# Fitting a minibinder between charged and oily surfaces

A site that mixes charged side chains, exposed backbone and oily patches poses an awkward chemical problem. Covering the oily parts pays, but any polar group buried along the way needs a partner to replace the water it loses. The phosphoribulokinase/uridine kinase domain-containing protein from Jiulongibacter sediminis offered such a site to a 65-residue helical minibinder. All structures and effects on binding described here came from computer prediction, not from experiments.

Target sequence: MKEEIHIKSDYYELSKRLIELLGIKLEKDKPGQLVIGIGGESGSGKSVTAVCLSEYLKDLGIQNTVLHMDDYFHLPAADNHQNRLKTLDNVGPHEVNLELLAAHVDAFIGHEKTEGPVSDFHGNRFISKTLDFSKTQVLLVEGTYTLEIKNLDKRVFLTRSYNDTLKDRMARGREGFDPFIESVLEIEHQIISQYEDIADIVIDENFRPFEKQRKL

Starting binder: EERISRAEAYEVLLYLYPKYGFSPDDFFFFLYLVDDKFDKSGDDGEIPVEDFLEFVELMLRVRLQ

Predicted starting complex, target first:
């Protein structure tokens, strides 16, 4: 059963609880201290979770940056869609320049300044932005496949699946059902669900975070 | 207190989507959140405009970060 969403309070309390559960202890004014990965399926709320946590950290005086996996695709969004139409074998982590994203995680650890991509979804292209990690204390990395990156200190996984969101909309008739899109989402689901096993924290559909019980 | 219908809220979100160039993934999530708000808190198919504007504010913060 899904509870009513109170957007401001739910994300504020989630961010507060995440900091507690992650055991975040940072040295004052020291860059390159912590990398947090935030993963989950398409439509699970990864970006919102990362941005709200980023804002909470800033309110605590902690300098941080969010990297979005959607900026790191090899192809612009419309081109990537066309590529998927050729074969569903194109759906997966190989669509993303995870090597570059991981290199930017390393740049954060090294306190470096570099250039990174930003997706212009409207223009169907990538543009460049400066990534200056010289004073950045915490890096947040959000995306469907980001938990594969090796140099993450903590891994957070959102458990909300496309079945939780798309099924409700189809039942109400608001969105047209497209079997191709469902096929893409199911392939992603099969790949992404495996990341729950490597997460340190999981977040349920009601914004309740839990530590994963790990076998040591 | 001003109120907004589900259809009016969708019109606003569909206007903002191409204007600010949201990722499809984020936009899909925001549609889900708004729809869920109407399902659980709607009165005669309407919610307070202030509640809807909280979603719009969050949506824009995510995009403009």
């Amino acid at each position: 059963m899904k509870e009513e969403i109170h957007i401001k309070s739910d994300y504020y309390e989630l961010s507060k609880r995440l900091i507690e559960l992650l055991g975040i202890k940072l040295e004052k004014d020291k860059p390159g201290q912590l990398v947090i990965g935030i993963g989950g399926e398409s439509g699970s709320g990864k970006s919102v979770t990362a941005v709200c946590l980023s804002e909470y950290l800033k309110d605590l005086g902690i300098q941080n940056t969010v990297l979005h996996m959607d900026d790191y695709f090899h192809l612009p969004a419309a081109d990537n869609h066309q590529n998927r139409l050729k074969t569903l074998d194109n759906v997966g982590p190989h669509e993303v320049n995870l090597e570059l994203l991981a290199a930017h995680v390393d740049a954060f650890i090294g306190h470096e300044k570099t250039e990174g991509p930003v997706s212009d979804f409207h223009g169907n292209r990538f543009i460049s932005k400066t990534l200056d990690f010289s004073k950045t204390q915490v890096l947040l990395v959000e995306g469907t496949y980001t938990l594969e990156i090796k140099n993450l200190d903590k891994r957070v996984f959102l458990t909300r699946s496309y079945n939780d969101t798309l099924k409700d909309r189809m039942a109400r008739g608001r969105e047209g059902f497209d079997p191709f899109i469902e096929s893409v989402l199911e392939i992603e689901h099969q790949i992404i669900s495996q990341y729950e096993d490597i997460a340190d924290i999981v977040i349920d559909e009601n914004f309740r975070p839990f530590e994963k019980q790990r076998k040591l | 207190e001003e109120r907004i219908s589900r259809a009016e809220a969708y019109e606003v979100l569909l206007y903002l989507y191409p204007k600010y160039g949201f990722s499809p993934d984020d936009f899909f999530f925001f549609l889900y959140l708004v729809d869920d708000k109407f399902d659980k808190s709607g009165d005669d198919g309407e919610i307070p405009v202030e509640d809807f504007l909280e979603f719009v504010e969050l949506m824009l913060r995510v995009r403009l970060q």

The binder lay across a glycine-rich loop of the target, Ser42 to Gly45, mainly using its second helix. Its third helix covered the target's Ile7, Val48 and Val51. A script chose mutations in pairs, always applying them to the running best.

## Trial 1: Positions 6 and 62

Tryptophan in place of Arg6, with methionine in place of Val62, was far inferior to the starting design by the score. Binder Arg6 had rested against the target's Arg174 despite their like charges, and Val62 against the target's Ser47, Val48 and Val51. The variant could not be placed reliably on the target, so no new contacts explained the drop.

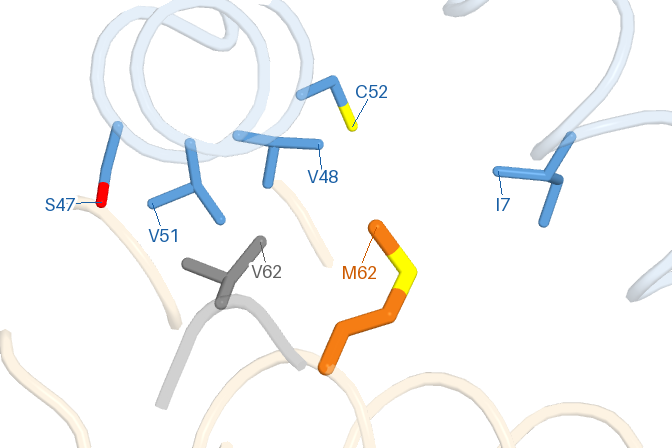
Methionine in place of Val62 near target Ser47, Val48 and Val51, with the old side chain gray, the new one orange and target residues blue. These views use one predicted model apiece and draw its polar contacts as dashes; some don't hold up in repeat predictions, and the text doesn't count them.

## Trial 2: Positions 32 and 65

Glutamate in place of both Tyr32 and Gln65 gave a design inferior by the score. Position 32 traded packing on the target's Arg160 and Thr165 for contact with Arg169 and salt bridges to Arg172 and Arg174. Position 65 left the target's Val51 and hydrogen-bonded to its His68. Exposed salt bridges compete with water, and these may not have repaid the lost packing.

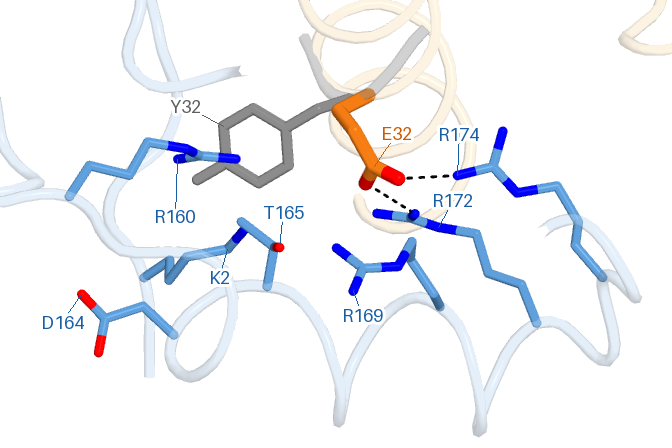
Glutamate in place of Tyr32, with target Arg160, Arg169, Arg172 and Arg174.

## Trial 3: Positions 35 and 61

With valine in place of Asp35 and tyrosine in place of Arg61, the binder was far inferior by the score. Both old residues had formed salt bridges, to the target's Arg174 and Glu55 respectively. Val35 instead leaned on the target's Leu166 and Arg169, while Tyr61 made only glancing contact. The whole binder shifted, perhaps because two charge pairs had vanished at once.

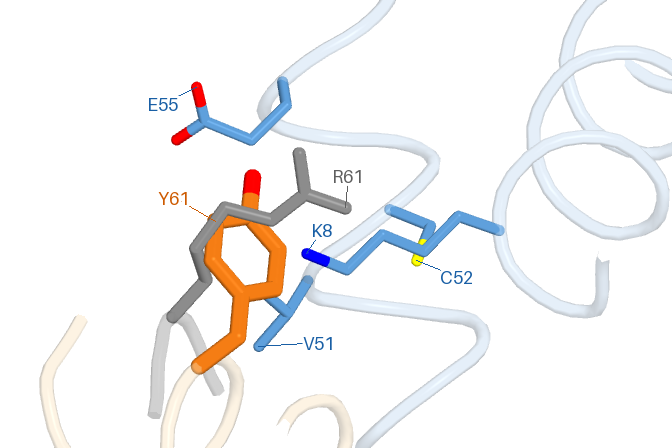
Tyrosine in place of Arg61, near target Lys8, Val51 and Glu55.

## Trial 4: Positions 18 and 65

Valine in place of Pro18 and histidine in place of Gln65 proved superior by the score, and this became the running best. Position 18 lost a backbone hydrogen bond to the target's His122. His65 kept glutamine's contact with the target's Val51, added Val66 and hydrogen-bonded to Ser54. A ring able both to pack and to hydrogen-bond plausibly suited this mixed patch, though neither mutation was tested alone.

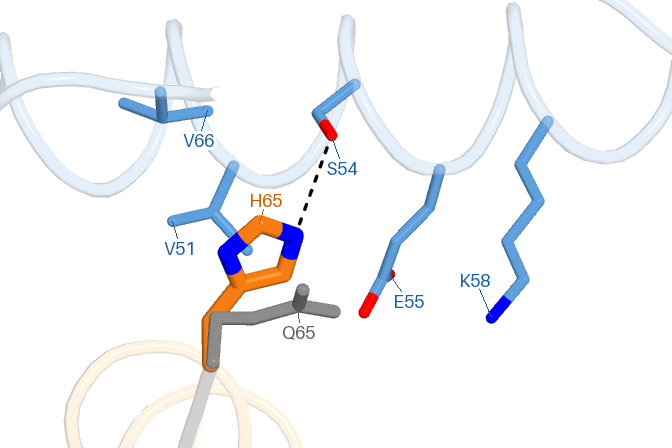
Histidine in place of Gln65, beside target Val51, Ser54 and Val66.

## Trial 5: Positions 10 and 28

Arginine in place of Tyr10, with leucine in place of Phe28, was superior by the score, and both were carried forward. Position 10 lost its packing and hydrogen bond with the target's Arg174. Phe28 had lacked a consistent partner, whereas Leu28 settled against the target's Ser42, Gly43 and Leu185. A nonaromatic hydrophobic side chain may have fitted beside the loop more easily than a rigid ring.

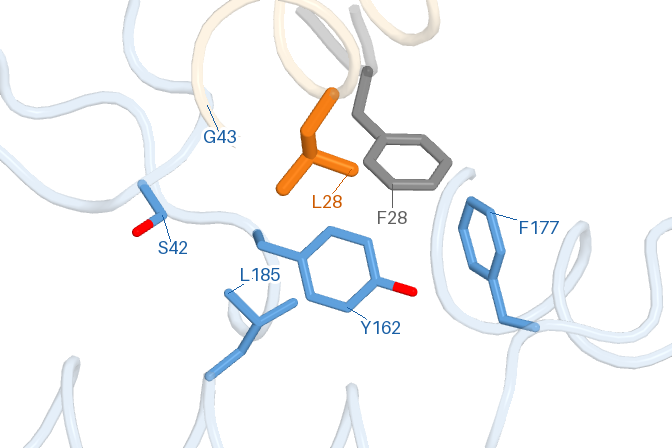
Leucine in place of Phe28, near target Ser42, Gly43 and Leu185.

## Trial 6: Positions 19 and 55

Glutamate in place of Lys19 and leucine in place of Phe55 left the design about level by the score, so neither was kept. Position 19 only brushed the target's His122 with either charge. The smaller Leu55 lost phenylalanine's contact with the target's Ile7, suggesting that this contact alone was not essential.

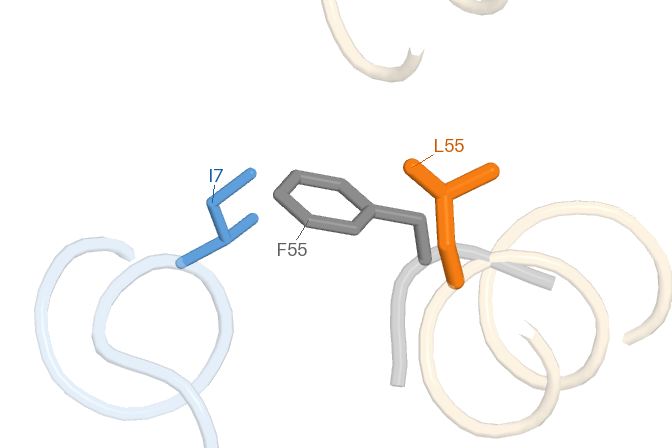
Leucine in place of Phe55, opposite target Ile7.

## Trial 7: Positions 10 and 32

Proline in place of Arg10, together with serine in place of Tyr32, roughly tied by the score, and the running best stood. Neither residue at position 10 held a lasting target contact. Ser32 exchanged tyrosine's packing on the target's Gly43 and Tyr162 for a hydrogen bond to Arg160, which binder Phe29 and Asp36 also engaged. Those gains may have been offset by lost packing, including binder Leu28 on the target's Ser42.

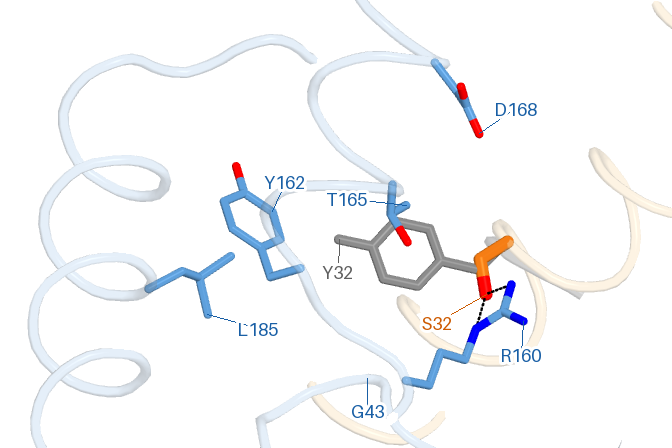
Serine in place of Tyr32, near target Gly43, Arg160 and Tyr162.

## Trial 8: Positions 25 and 57

Phenylalanine in place of Asp25 and glutamine in place of Glu57 made a variant far inferior by the score. No trustworthy binding arrangement emerged. Binder Asp25 had hydrogen-bonded to the backbone of the target's Gly43 and paired with its Lys46, while Glu57 had paired with the target's Lys8. Glycine-rich loops beside a lysine often cradle phosphate, so a carboxylate probably suited this spot in a way an oily ring could not.

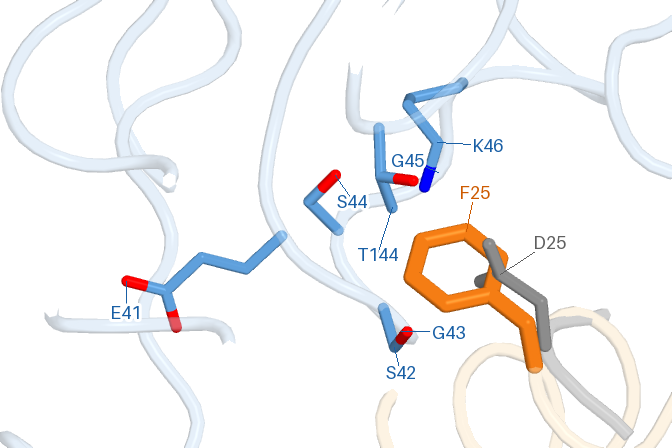
Phenylalanine in place of Asp25, overlaid on the earlier design's pose near target Ser42, Gly43 and Lys46.

## Trial 9: Positions 51 and 61

The design with glutamate in place of Asp51 and tyrosine in place of Arg61 was inferior by the score. Binder position 51 stayed clear of the target. Tyr61 packed on the target's Lys8 and Glu55 but could not reproduce arginine's salt bridge to Glu55, and binder Glu57 lost its bridge to Lys8. Together with trial 3, this hinted that position 61 benefited from a positive charge.

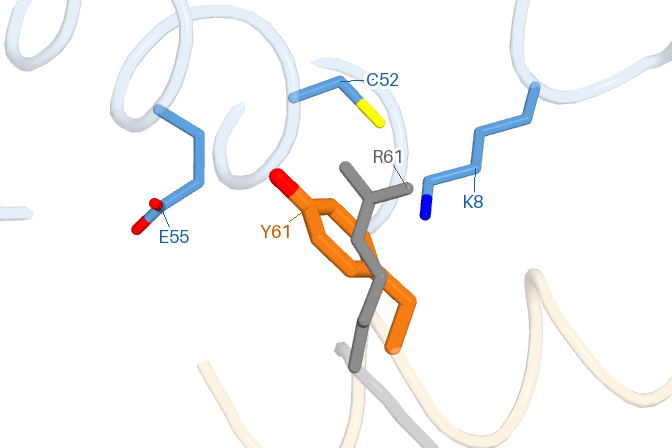
Tyrosine in place of Arg61, between target Lys8 and Glu55.

## Trial 10: Positions 32 and 57

Phenylalanine in place of Tyr32 and alanine in place of Glu57 made little difference by the score and were not retained. Phe32 kept the packing on the target's Gly43 and Tyr162 and added Arg169, so the hydroxyl seemed dispensable. Ala57 gave up the salt bridge to the target's Lys8. That loss was tolerated, making Asp25 the likelier cause of the drop in trial 8.

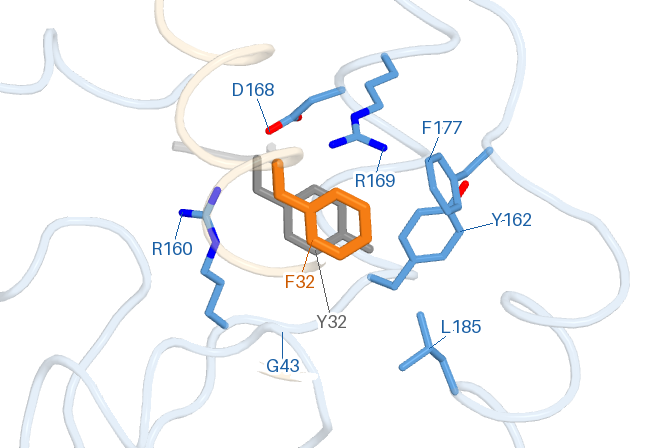
Phenylalanine in place of Tyr32, with target Gly43, Tyr162 and Arg169.

## Trial 11: Positions 25 and 54

Tryptophan in place of Asp25, plus aspartate in place of Glu54, came out inferior by the score. Trp25 reached the target's hydrophobic Phe177, Ile181 and Leu185 but abandoned the bonds to Gly43 and Lys46. Binder Asp54 gained a salt bridge to the target's Lys8, which glutamate had only grazed. The added contacts apparently could not replace a carboxylate in the loop.

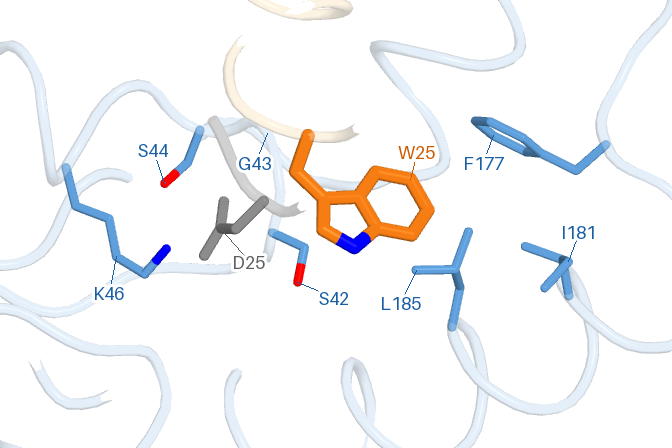
Tryptophan in place of Asp25, near target Lys46, Phe177, Ile181 and Leu185.

## Trial 12: Positions 26 and 31

By the score, glutamate in place of Asp26 with phenylalanine in place of Leu31 was far inferior. The longer Glu26 turned a faint contact with the target's Ser47 into a hydrogen bond, while Phe31 lost leucine's light touch on the target's Phe177. Binder Tyr32, Lys37 and His65 also shed some packing. These modest changes did not explain so large a fall.

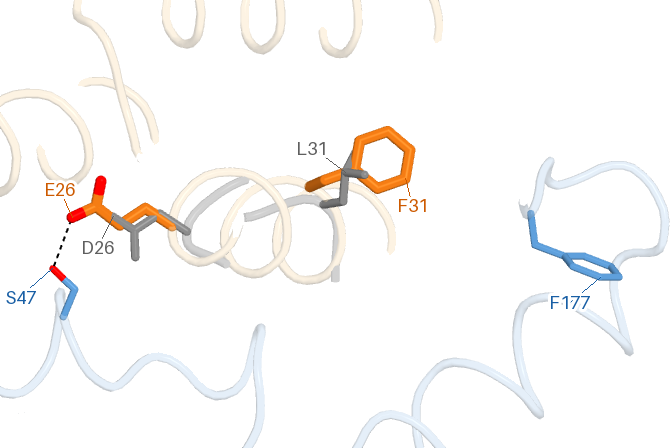
Glutamate in place of Asp26 and phenylalanine in place of Leu31, with target Ser47 and Phe177.

## Trial 13: Positions 28 and 32

Methionine in place of Leu28 and serine in place of Tyr32 produced a design superior by the score, which became the running best. Met28 kept the target's Ser42 and Leu185 and exchanged Gly43 for Tyr162. Ser32 left Gly43, stayed against Tyr162 and hydrogen-bonded to the target's Arg160 through both side chain and backbone. Binder Phe29 and Asp36 also reached Arg160.

Serine had only tied when paired with Pro10 in trial 7. Flexible methionine may have used room vacated by tyrosine, although the earlier proline could also have masked a benefit.

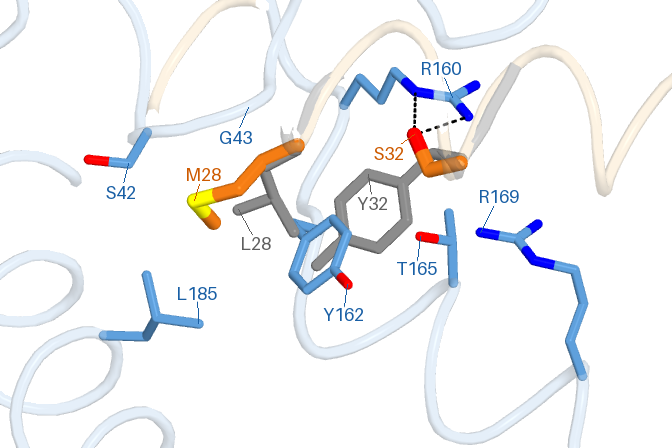
Methionine in place of Leu28 and serine in place of Tyr32, near target Ser42, Arg160, Tyr162 and Leu185.

## Trial 14: Positions 30 and 39

Tyrosine in place of Phe30 and glutamate in place of Asp39 were about even with the running best by the score and were set aside. Either ring at position 30 covered the target's Val48. Asp39 had hardly reached the target's Arg169, whereas Glu39 formed salt bridges with Arg172 and Arg174. As in trial 2, pairing with those arginines brought no overall gain, and here binder Arg6 also came near the like-charged Arg174.

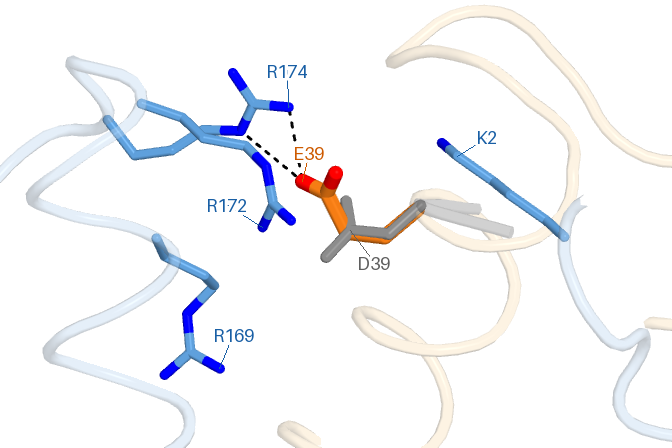
Glutamate in place of Asp39, with target Arg169, Arg172 and Arg174.

## Trial 15: Positions 23 and 37

Aspartate in place of Ser23 and proline in place of Lys37 left the variant far inferior by the score. The prediction found no dependable placement for it. Binder Ser23 had rested on the target's Phe121, and Lys37 had packed on the target's Ile5 and hydrogen-bonded to its backbone. Proline could have disrupted the second helix, or Asp23 could have repelled the target's nearby Asp70.

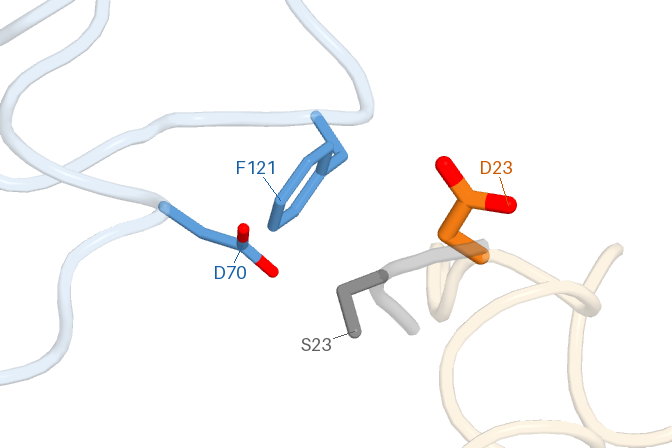
Aspartate in place of Ser23, overlaid on the earlier design's pose near target Asp70 and Phe121.

## The resulting design

The overall best came from trial 13 and carried Arg10, Val18, Met28, Ser32 and His65. It was far superior to the starting binder by the score, with a confidently predicted interface.

Final binder: EERISRAEAREVLLYLYVKYGFSPDDFMFFLSLVDDKFDKSGDDGEIPVEDFLEFVELMLRVRLH

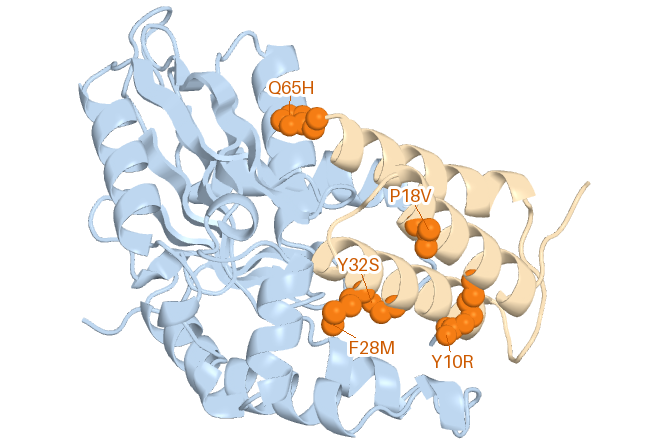
The whole final complex, with the target pale blue, the binder pale orange and side chains that differ from the start as orange spheres.

## What this target wanted from a binder

The predictions favored a carboxylate at binder position 25, bonded to the target's Gly43 and Lys46, with a flexible hydrophobic residue at 28 against Tyr162 and Leu185. Alongside Met28, they favored a small hydrogen-bonding residue at 32, with Asp35 and Asp36 meeting the target's Arg160 and Arg169.

Binder Phe29, Phe30, Leu33, Leu58 and Val62 supplied the modelled hydrophobic cover over the target's Ile7, Val48 and Val51. At that patch's edge, the predictions favored a positive residue at 61 facing the target's Glu55, and histidine at 65 to combine packing with a hydrogen bond.

They argued against aromatic rings at 25, tyrosine at 61 and proline at 37, although each was tested only with a second mutation. Extra salt bridges to the target's Arg172 and Arg174 showed no predicted benefit.